# Designing a nanobody against an Acinetobacter DUF7606 protein

The target, a DUF7606 domain-containing protein from an unclassified Acinetobacter, possibly a single domain of it: MKAFMKLIPALFIAMSATSAMADSLTDTDVQESFSSTVDTKTVNYSCQGGKRIAVTYGFNEQGLPTYAEADINGASRTMPINLGMSGGAMSSFGEEDSFTLSASAITSKNVRRSSMMITDQANEIVYKACKAR

The starting nanobody: QVQLQESGGGLVQAGGSLRLSCAASGRGFVSPDSGWYRQAPGKERELVATITRGGRATYADSVRGRFTIARDNAKNTVYLQMNSLNPEDTAVYYCNAKIVDLRTYISDNYWGQGTQVTVSS

Predicted complex (target, then binder):
Amino acid sequence: MKAFMKLIPALFIAMSATSAMADSLTDTDVQESFSSTVDTKTVNYSCQGGKRIAVTYGFNEQGLPTYAEADINGASRTMPINLGMSGGAMSSFGEEDSFTLSASAITSKNVRRSSMMITDQANEIVYKACKAR
Amino acid sequence: QVQLQESGGGLVQAGGSLRLSCAASGRGFVSPDSGWYRQAPGKERELVATITRGGRATYADSVRGRFTIARDNAKNTVYLQMNSLNPEDTAVYYCNAKIVDLRTYISDNYWGQGTQVTVSS
Repeated sequence: MKAFMKLIPALFIAMSATSAMADSLTDTDVQESFSSTVDTKTVNYSCQGGKRIAVTYGFNEQGLPTYAEADINGASRTMPINLGMSGGAMSSFGEEDSFTLSASAITSKNVRRSSMMITDQANEIVYKACKAR
Repeated sequence: QVQLQESGGGLVQAGGSLRLSCAASGRGFVSPDSGWYRQAPGKERELVATITRGGRATYADSVRGRFTIARDNAKNTVYLQMNSLNPEDTAVYYCNAKIVDLRTYISDNYWGQGTQVTVSS
């Protein structure tokens, strides 16, 4: 469950006890990011400790990223763009309690020169100091 | 559990048209990429067309200009409009979709069971 259940003061509805985190990724935000995707690019990275990983990025018509995807721990992990954690200087993919990819601001023009890191659900860095090959 | 179901296959005369549909059923998913593949007897399965959730399409050279892929995201359905069919288009057509589980963000590729298209001369 990725969201808090909000109290609605005008309705006394007993809903399952779930809370929405402020500015977490919603299912609607994720669906919109994927609906805007018109292109993908795959970048192969070499990381600290001799690790290698390929990351596929989605891009919208403006060349801005919409998601990142990589095989991690035997599963294909998708990390939607997190606009609340992203800005003009950085791109952040995934939400706090899942796998997260952090990079300097990515566009479709610069992604093949990108550097990034990936953290796991416990906020431990699992791919460190990754540079595009 | 997500399932893909193709429909719209059948027998058609050369020069005719056919529209295939692929409906994804289930809950709690999004499909960023979908496509159509085909396999003729004794041949390897080959890509026919792809479409992103945003609507960007690609086509194999053998079908460009005759086939059109489209999608309706509200219905979780992908279509393949096949025009100017010739006997070499005879194959089993399979839809494929990448499915992202919205609870886990794990993705996987799903395949339909296939629908037969037979183009007679």

The site spans a target helix (V30, Q31, F34, S35, S36), loop residue T37, and strand residues V38 to T40, Y67, E69, S76 to T78 and P80. Numbering is sequential along each chain rather than by an antibody scheme, and substitutions are always in the binder. All structures and binding outcomes here come from computer prediction, not measurement.

## CDR3 and CDR1 across the strands and helix

Y105F, in CDR3, is computed to be unfavorable relative to the starting design. Tyrosine packs against target V30 and P80 while its backbone hydrogen-bonds to target T78. Phenylalanine keeps all this and adds target E95, so the contacts do not explain the loss.

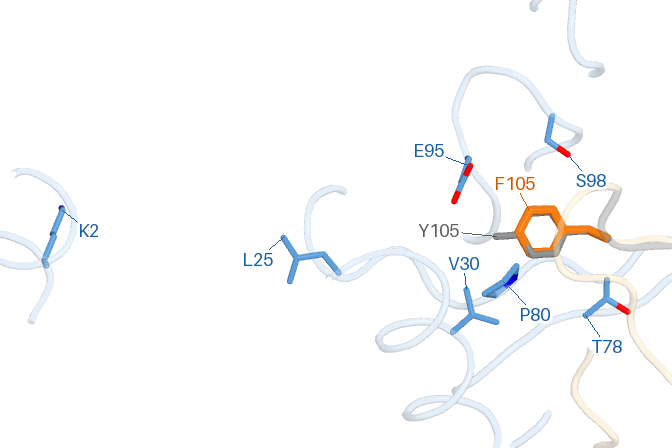
Y105F near target V30, T78, P80 and E95, with the old side chain gray, the new one orange and target residues blue. The close-ups each come from a single predicted structure, whose polar contacts are dashed; the text goes by what most predictions agree on, which may be fewer bonds.

Y105G is predicted to be very harmful, leaving no reliable binding pose. Glycine removes the ring lying against target V30 and P80, and its flexibility may also loosen the backbone pairing.

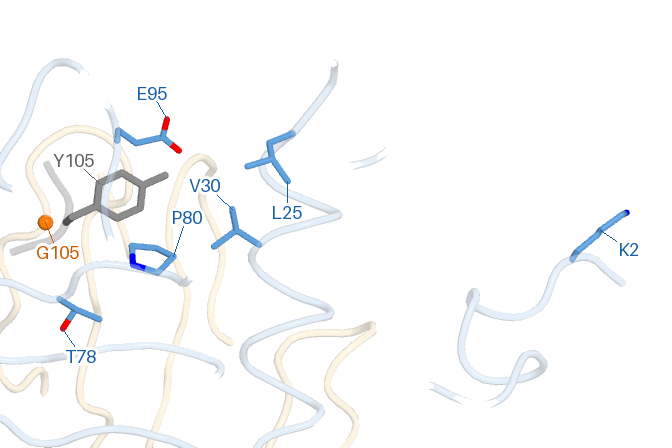
Y105G beside target V30, T78 and P80.

V30I+S107T is computed to be favorable and becomes the best design so far. In CDR1, isoleucine keeps valine's packing against target Q31 and F34. In CDR3, threonine retains the backbone bond to target S76 and packs against it, trading serine's other hydrogen bonds, to target E69 and S76, for one to T78. Binder P32 gains target Y67, while binder L102 loses target V30. Neither substitution can be credited alone.

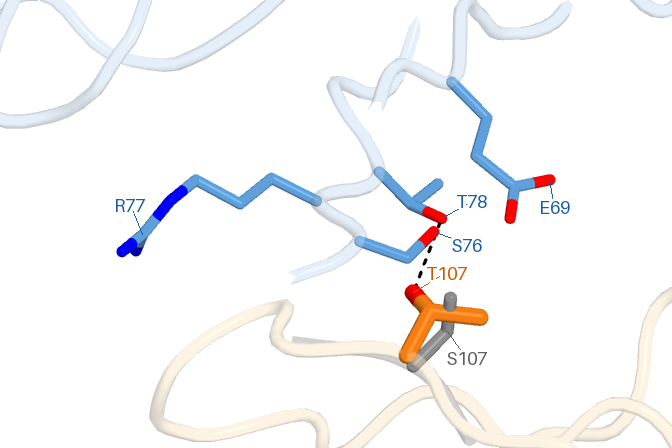
S107T among target E69, S76, R77 and T78.

For V100F+T107S, the prediction is strongly unfavorable, with no dependable pose. Binder V100 rests on target T78, where a ring may not fit. Serine at 107 works in the starting design, which casts suspicion on phenylalanine without isolating it.

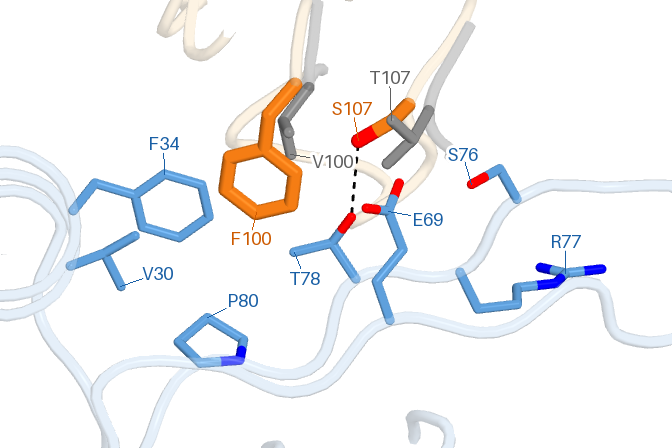
V100F+T107S near target F34, E69, S76 and T78.

P32L, in CDR1, is predicted to be helpful and is carried forward. Both residues contact target F34 and Y67, but the longer, flexible leucine probably fits these aromatic rings more closely.

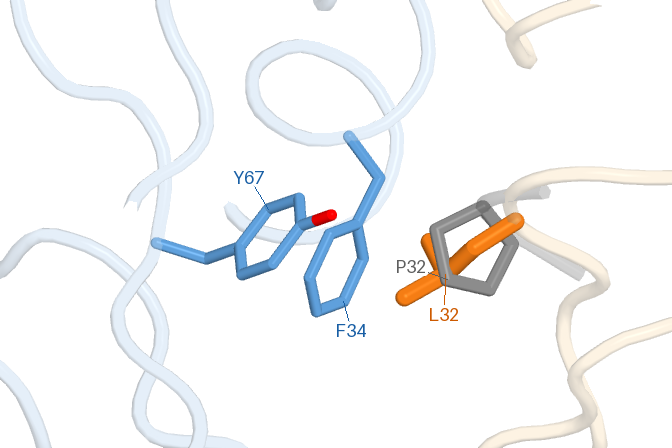
P32L against target F34 and Y67.

Y105I+I106S is computed to be highly unfavorable, and no convincing pose emerges. The pair removes the ring on target V30 and P80, along with an isoleucine that only grazes target A75 to R77. The ring seems the greater loss, though the effects are not separated.

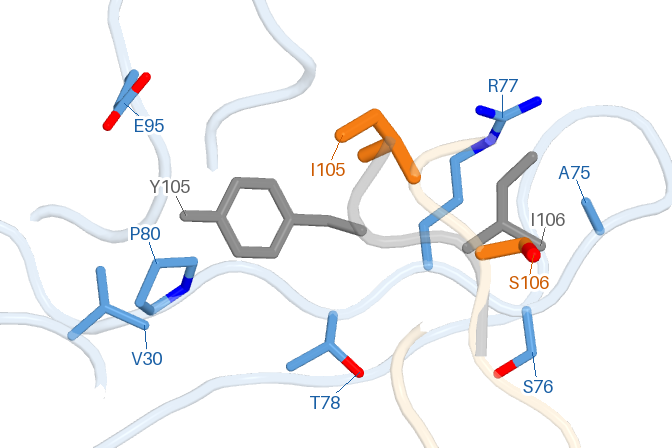
Y105I+I106S laid onto the earlier design's pose, near target V30, A75 to T78 and P80.

I30H is predicted to be very harmful, although histidine still contacts target Q31 and F34. This patch of helix may suit a branched hydrocarbon better than a flat, polar ring.

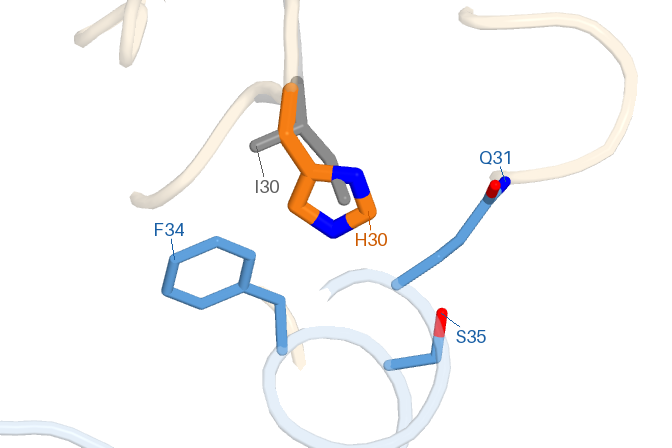
I30H beside target Q31, F34 and S35.

## CDR2 and the surrounding contacts

R56G, in CDR2, is computed to be favorable and joins the best design so far. Arginine packs against target V38 and hydrogen-bonds to its backbone, whereas glycine scarcely reaches it. Fewer contacts cannot explain the gain; perhaps glycine relaxes the loop or avoids the cost of immobilizing a long side chain.

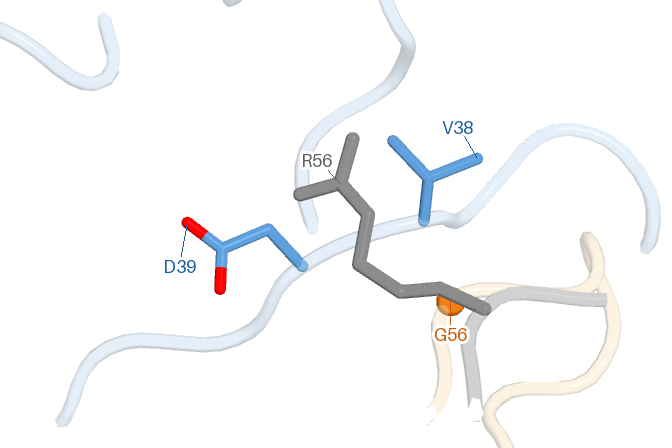
R56G near target V38 and D39.

D33G+L102W is predicted to do great harm. In CDR1, glycine gives up aspartate's faint contact with target T40 and Y67. In CDR3, leucine just brushes target Q31, while tryptophan covers target D27, V30, Q31 and F34. More contact does not ensure a better design, and either substitution could be responsible.

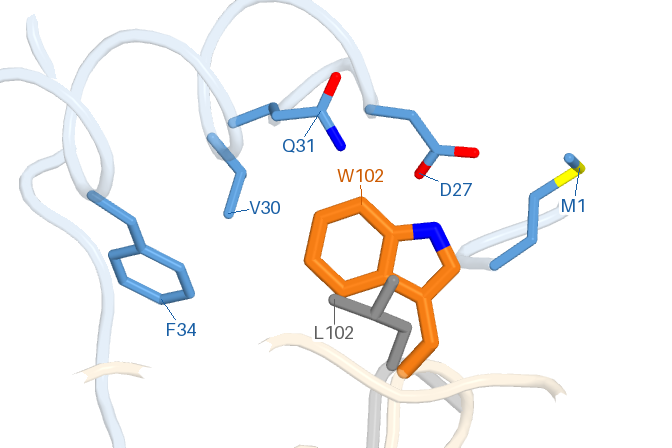
L102W alongside target D27, V30, Q31 and F34.

Y105F, now made in the current best design, is predicted to be harmless but offers no gain, so tyrosine stays. Phenylalanine preserves the packing on target V30 and P80 and the backbone bond to T78, and adds target F34. Given the earlier loss, the hydroxyl's value seems to depend on the rest of the binder.

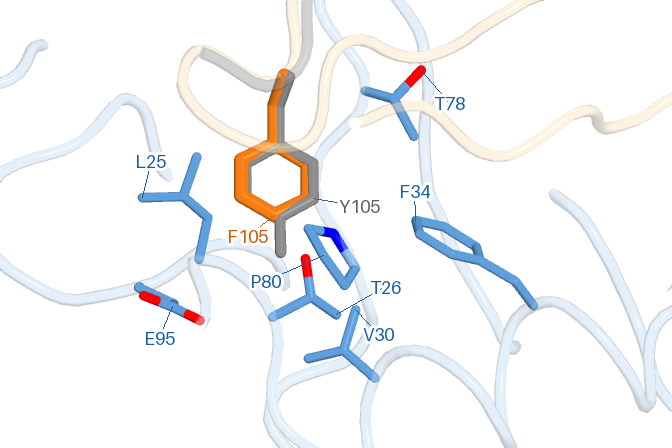
Y105F near target V30, F34, T78 and P80.

D33Y is computed to be unfavorable. Aspartate lightly touches target T40 and Y67, and tyrosine only brushes T40. The ring finds no new packing, but these slight contacts leave the loss unexplained.

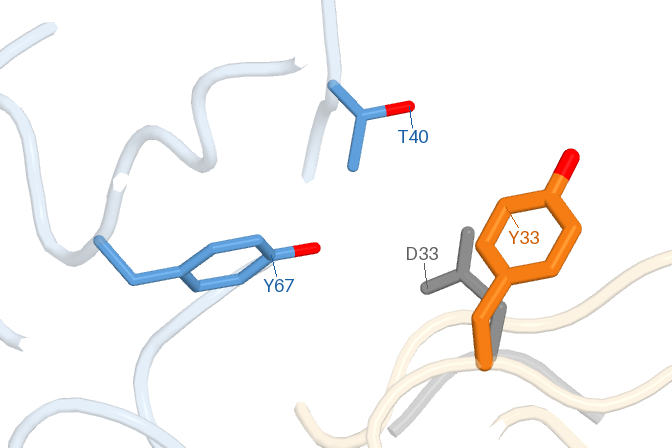
D33Y near target T40 and Y67.

With K98E+Y105E, the predicted effect is severely harmful and no credible pose remains. Binder K98, in CDR3, forms a salt bridge with target E69, which glutamate would be expected to repel. The other glutamate replaces a ring facing nonpolar target V30 and P80. Either could suffice.

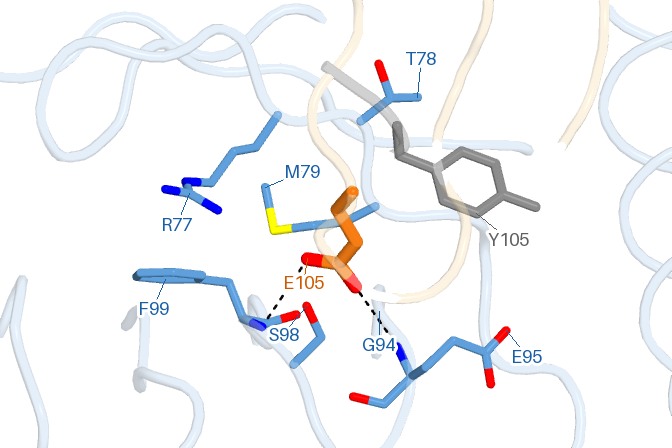
Y105E near target R77, T78, M79 and E95.

G55F, in CDR2, is computed to be neutral and is not kept. Like glycine, phenylalanine hardly meets target T37, so the ring probably points toward solvent.

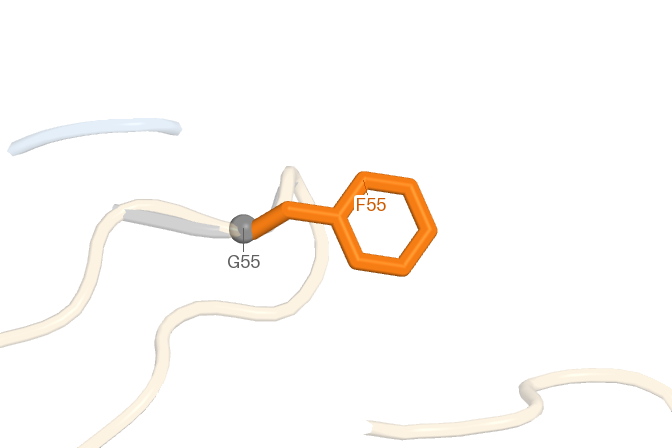
G55F, with no target residue close enough to be drawn.

K98L is predicted to be very harmful. Leucine cannot form the salt bridge to target E69 and makes no stable contact. The pose shifts: binder residues 103 to 105 pick up target S98 and R77, while binder L32 loses target Y67 and binder T52 loses target T37 and V38. The charge pair appears to help position the whole nanobody.

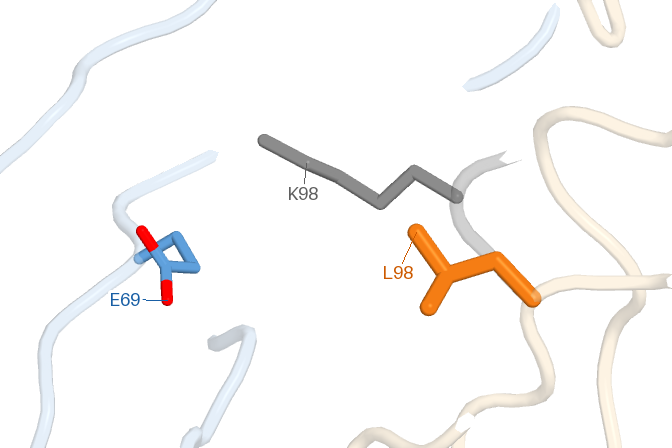
K98L near target E69.

R53L+G56K, both in CDR2, is computed to be strongly unfavorable. Arginine packs against target F34 and S35 and hydrogen-bonds to S35; leucine touches target F34 and T37 without that bond. Lysine loses even glycine's light touch on target V38. The binder moves, and its L32 and T52 again lose target Y67, T37 and V38. Both substitutions may contribute.

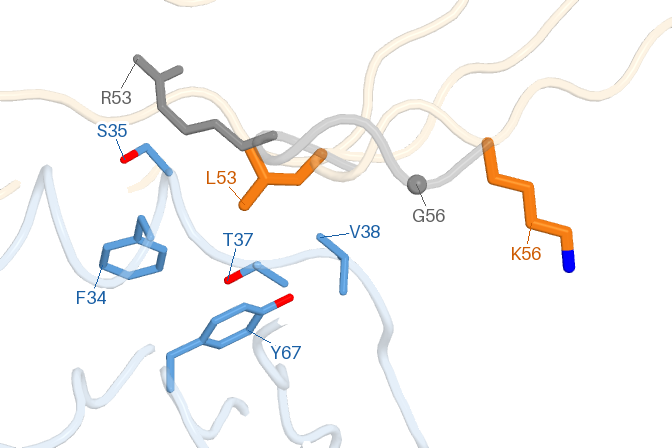
R53L+G56K around target F34, S35, T37 and V38.

## Along the target strands

I106Y is predicted to be harmless, with no advantage, and is not carried forward. Isoleucine skims target S76 and R77, whereas tyrosine packs against target A75 and R77 and hydrogen-bonds to R77. Binder T107 also gains a bond to the target T78 backbone. These additions may be too exposed to water to matter much.

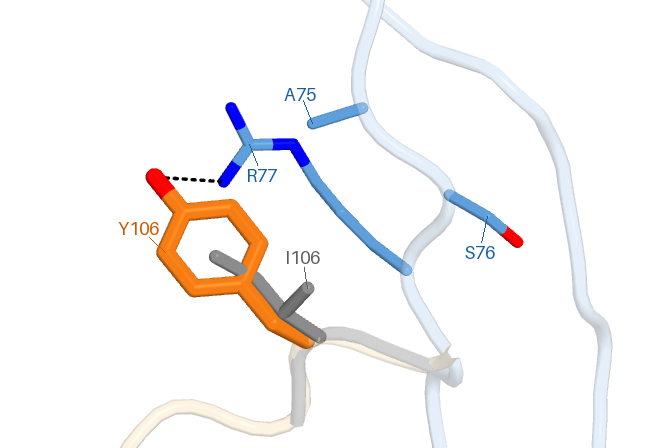
I106Y beside target A75, S76 and R77.

The computed effect of V100P is unfavorable. Valine's packing on target T78 gives way to glancing contact with target F34 and T78. Binder T52 gains packing on target T37, but binder L32 loses target Y67. Proline may fill the space poorly or distort CDR3.

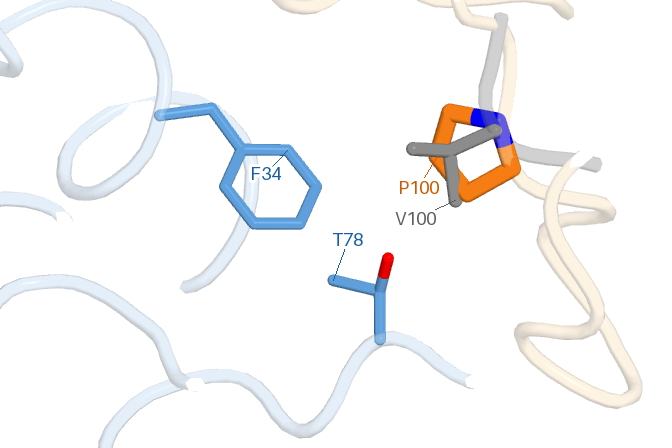
V100P near target F34 and T78.

L32S+T52Y is predicted to be harmful. Serine keeps target F34 but loses Y67. In CDR2, tyrosine extends threonine's packing on target V38 to D39 and T40, exchanging a hydrogen bond to the target T37 backbone for one to T40. Binder V100 gains target F34. The additions apparently fail to repay the losses, though neither substitution is tested alone.

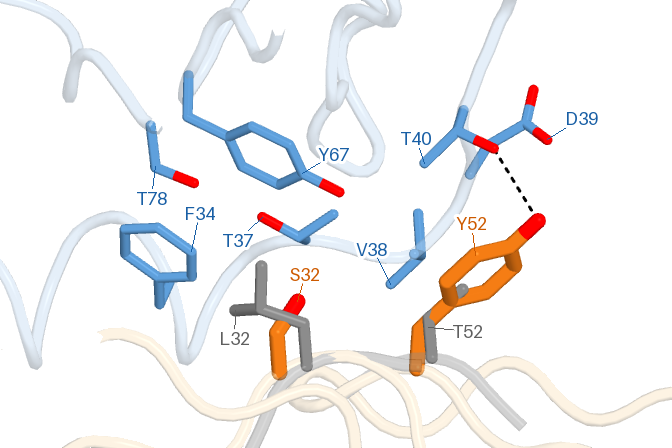
L32S+T52Y near target F34, T37 to T40 and Y67.

## The interface as a whole

The best design overall carries V30I+P32L+R56G+S107T. It has a confidently modelled interface and is predicted to be far more favorable than the start.

Its sequence: QVQLQESGGGLVQAGGSLRLSCAASGRGFISLDSGWYRQAPGKERELVATITRGGGATYADSVRGRFTIARDNAKNTVYLQMNSLNPEDTAVYYCNAKIVDLRTYITDNYWGQGTQVTVSS

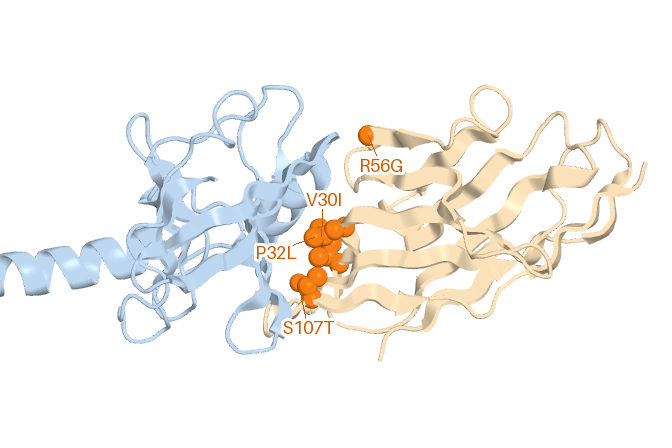
The final complex, with the target pale blue, the binder pale orange and side chains that differ from the start as orange spheres.

The predictions favor aliphatic side chains in CDR1: isoleucine at 30 against target Q31 and F34, and leucine at 32 against target F34 and Y67. In CDR2, the favored design has T52 and G54 hydrogen-bonding to the target T37 backbone, R53 bonding to target S35, and glycine at 56.

In CDR3, they favor a positive charge at 98 for target E69, a compact valine at 100 on target T78, and an aromatic ring at 105, most safely tyrosine, against target V30 and P80. Binder Y105 and T107 pair their backbones with target T78 and S76.

The predictions argue against removing the charge at 98 or the ring at 105, and against histidine at 30, tyrosine at 33 or proline at 100. Designs with bulky rings at 52, 100 or 102 also fare worse, though only alongside another substitution, while rings at 55 and 106 are tolerated without predicted benefit.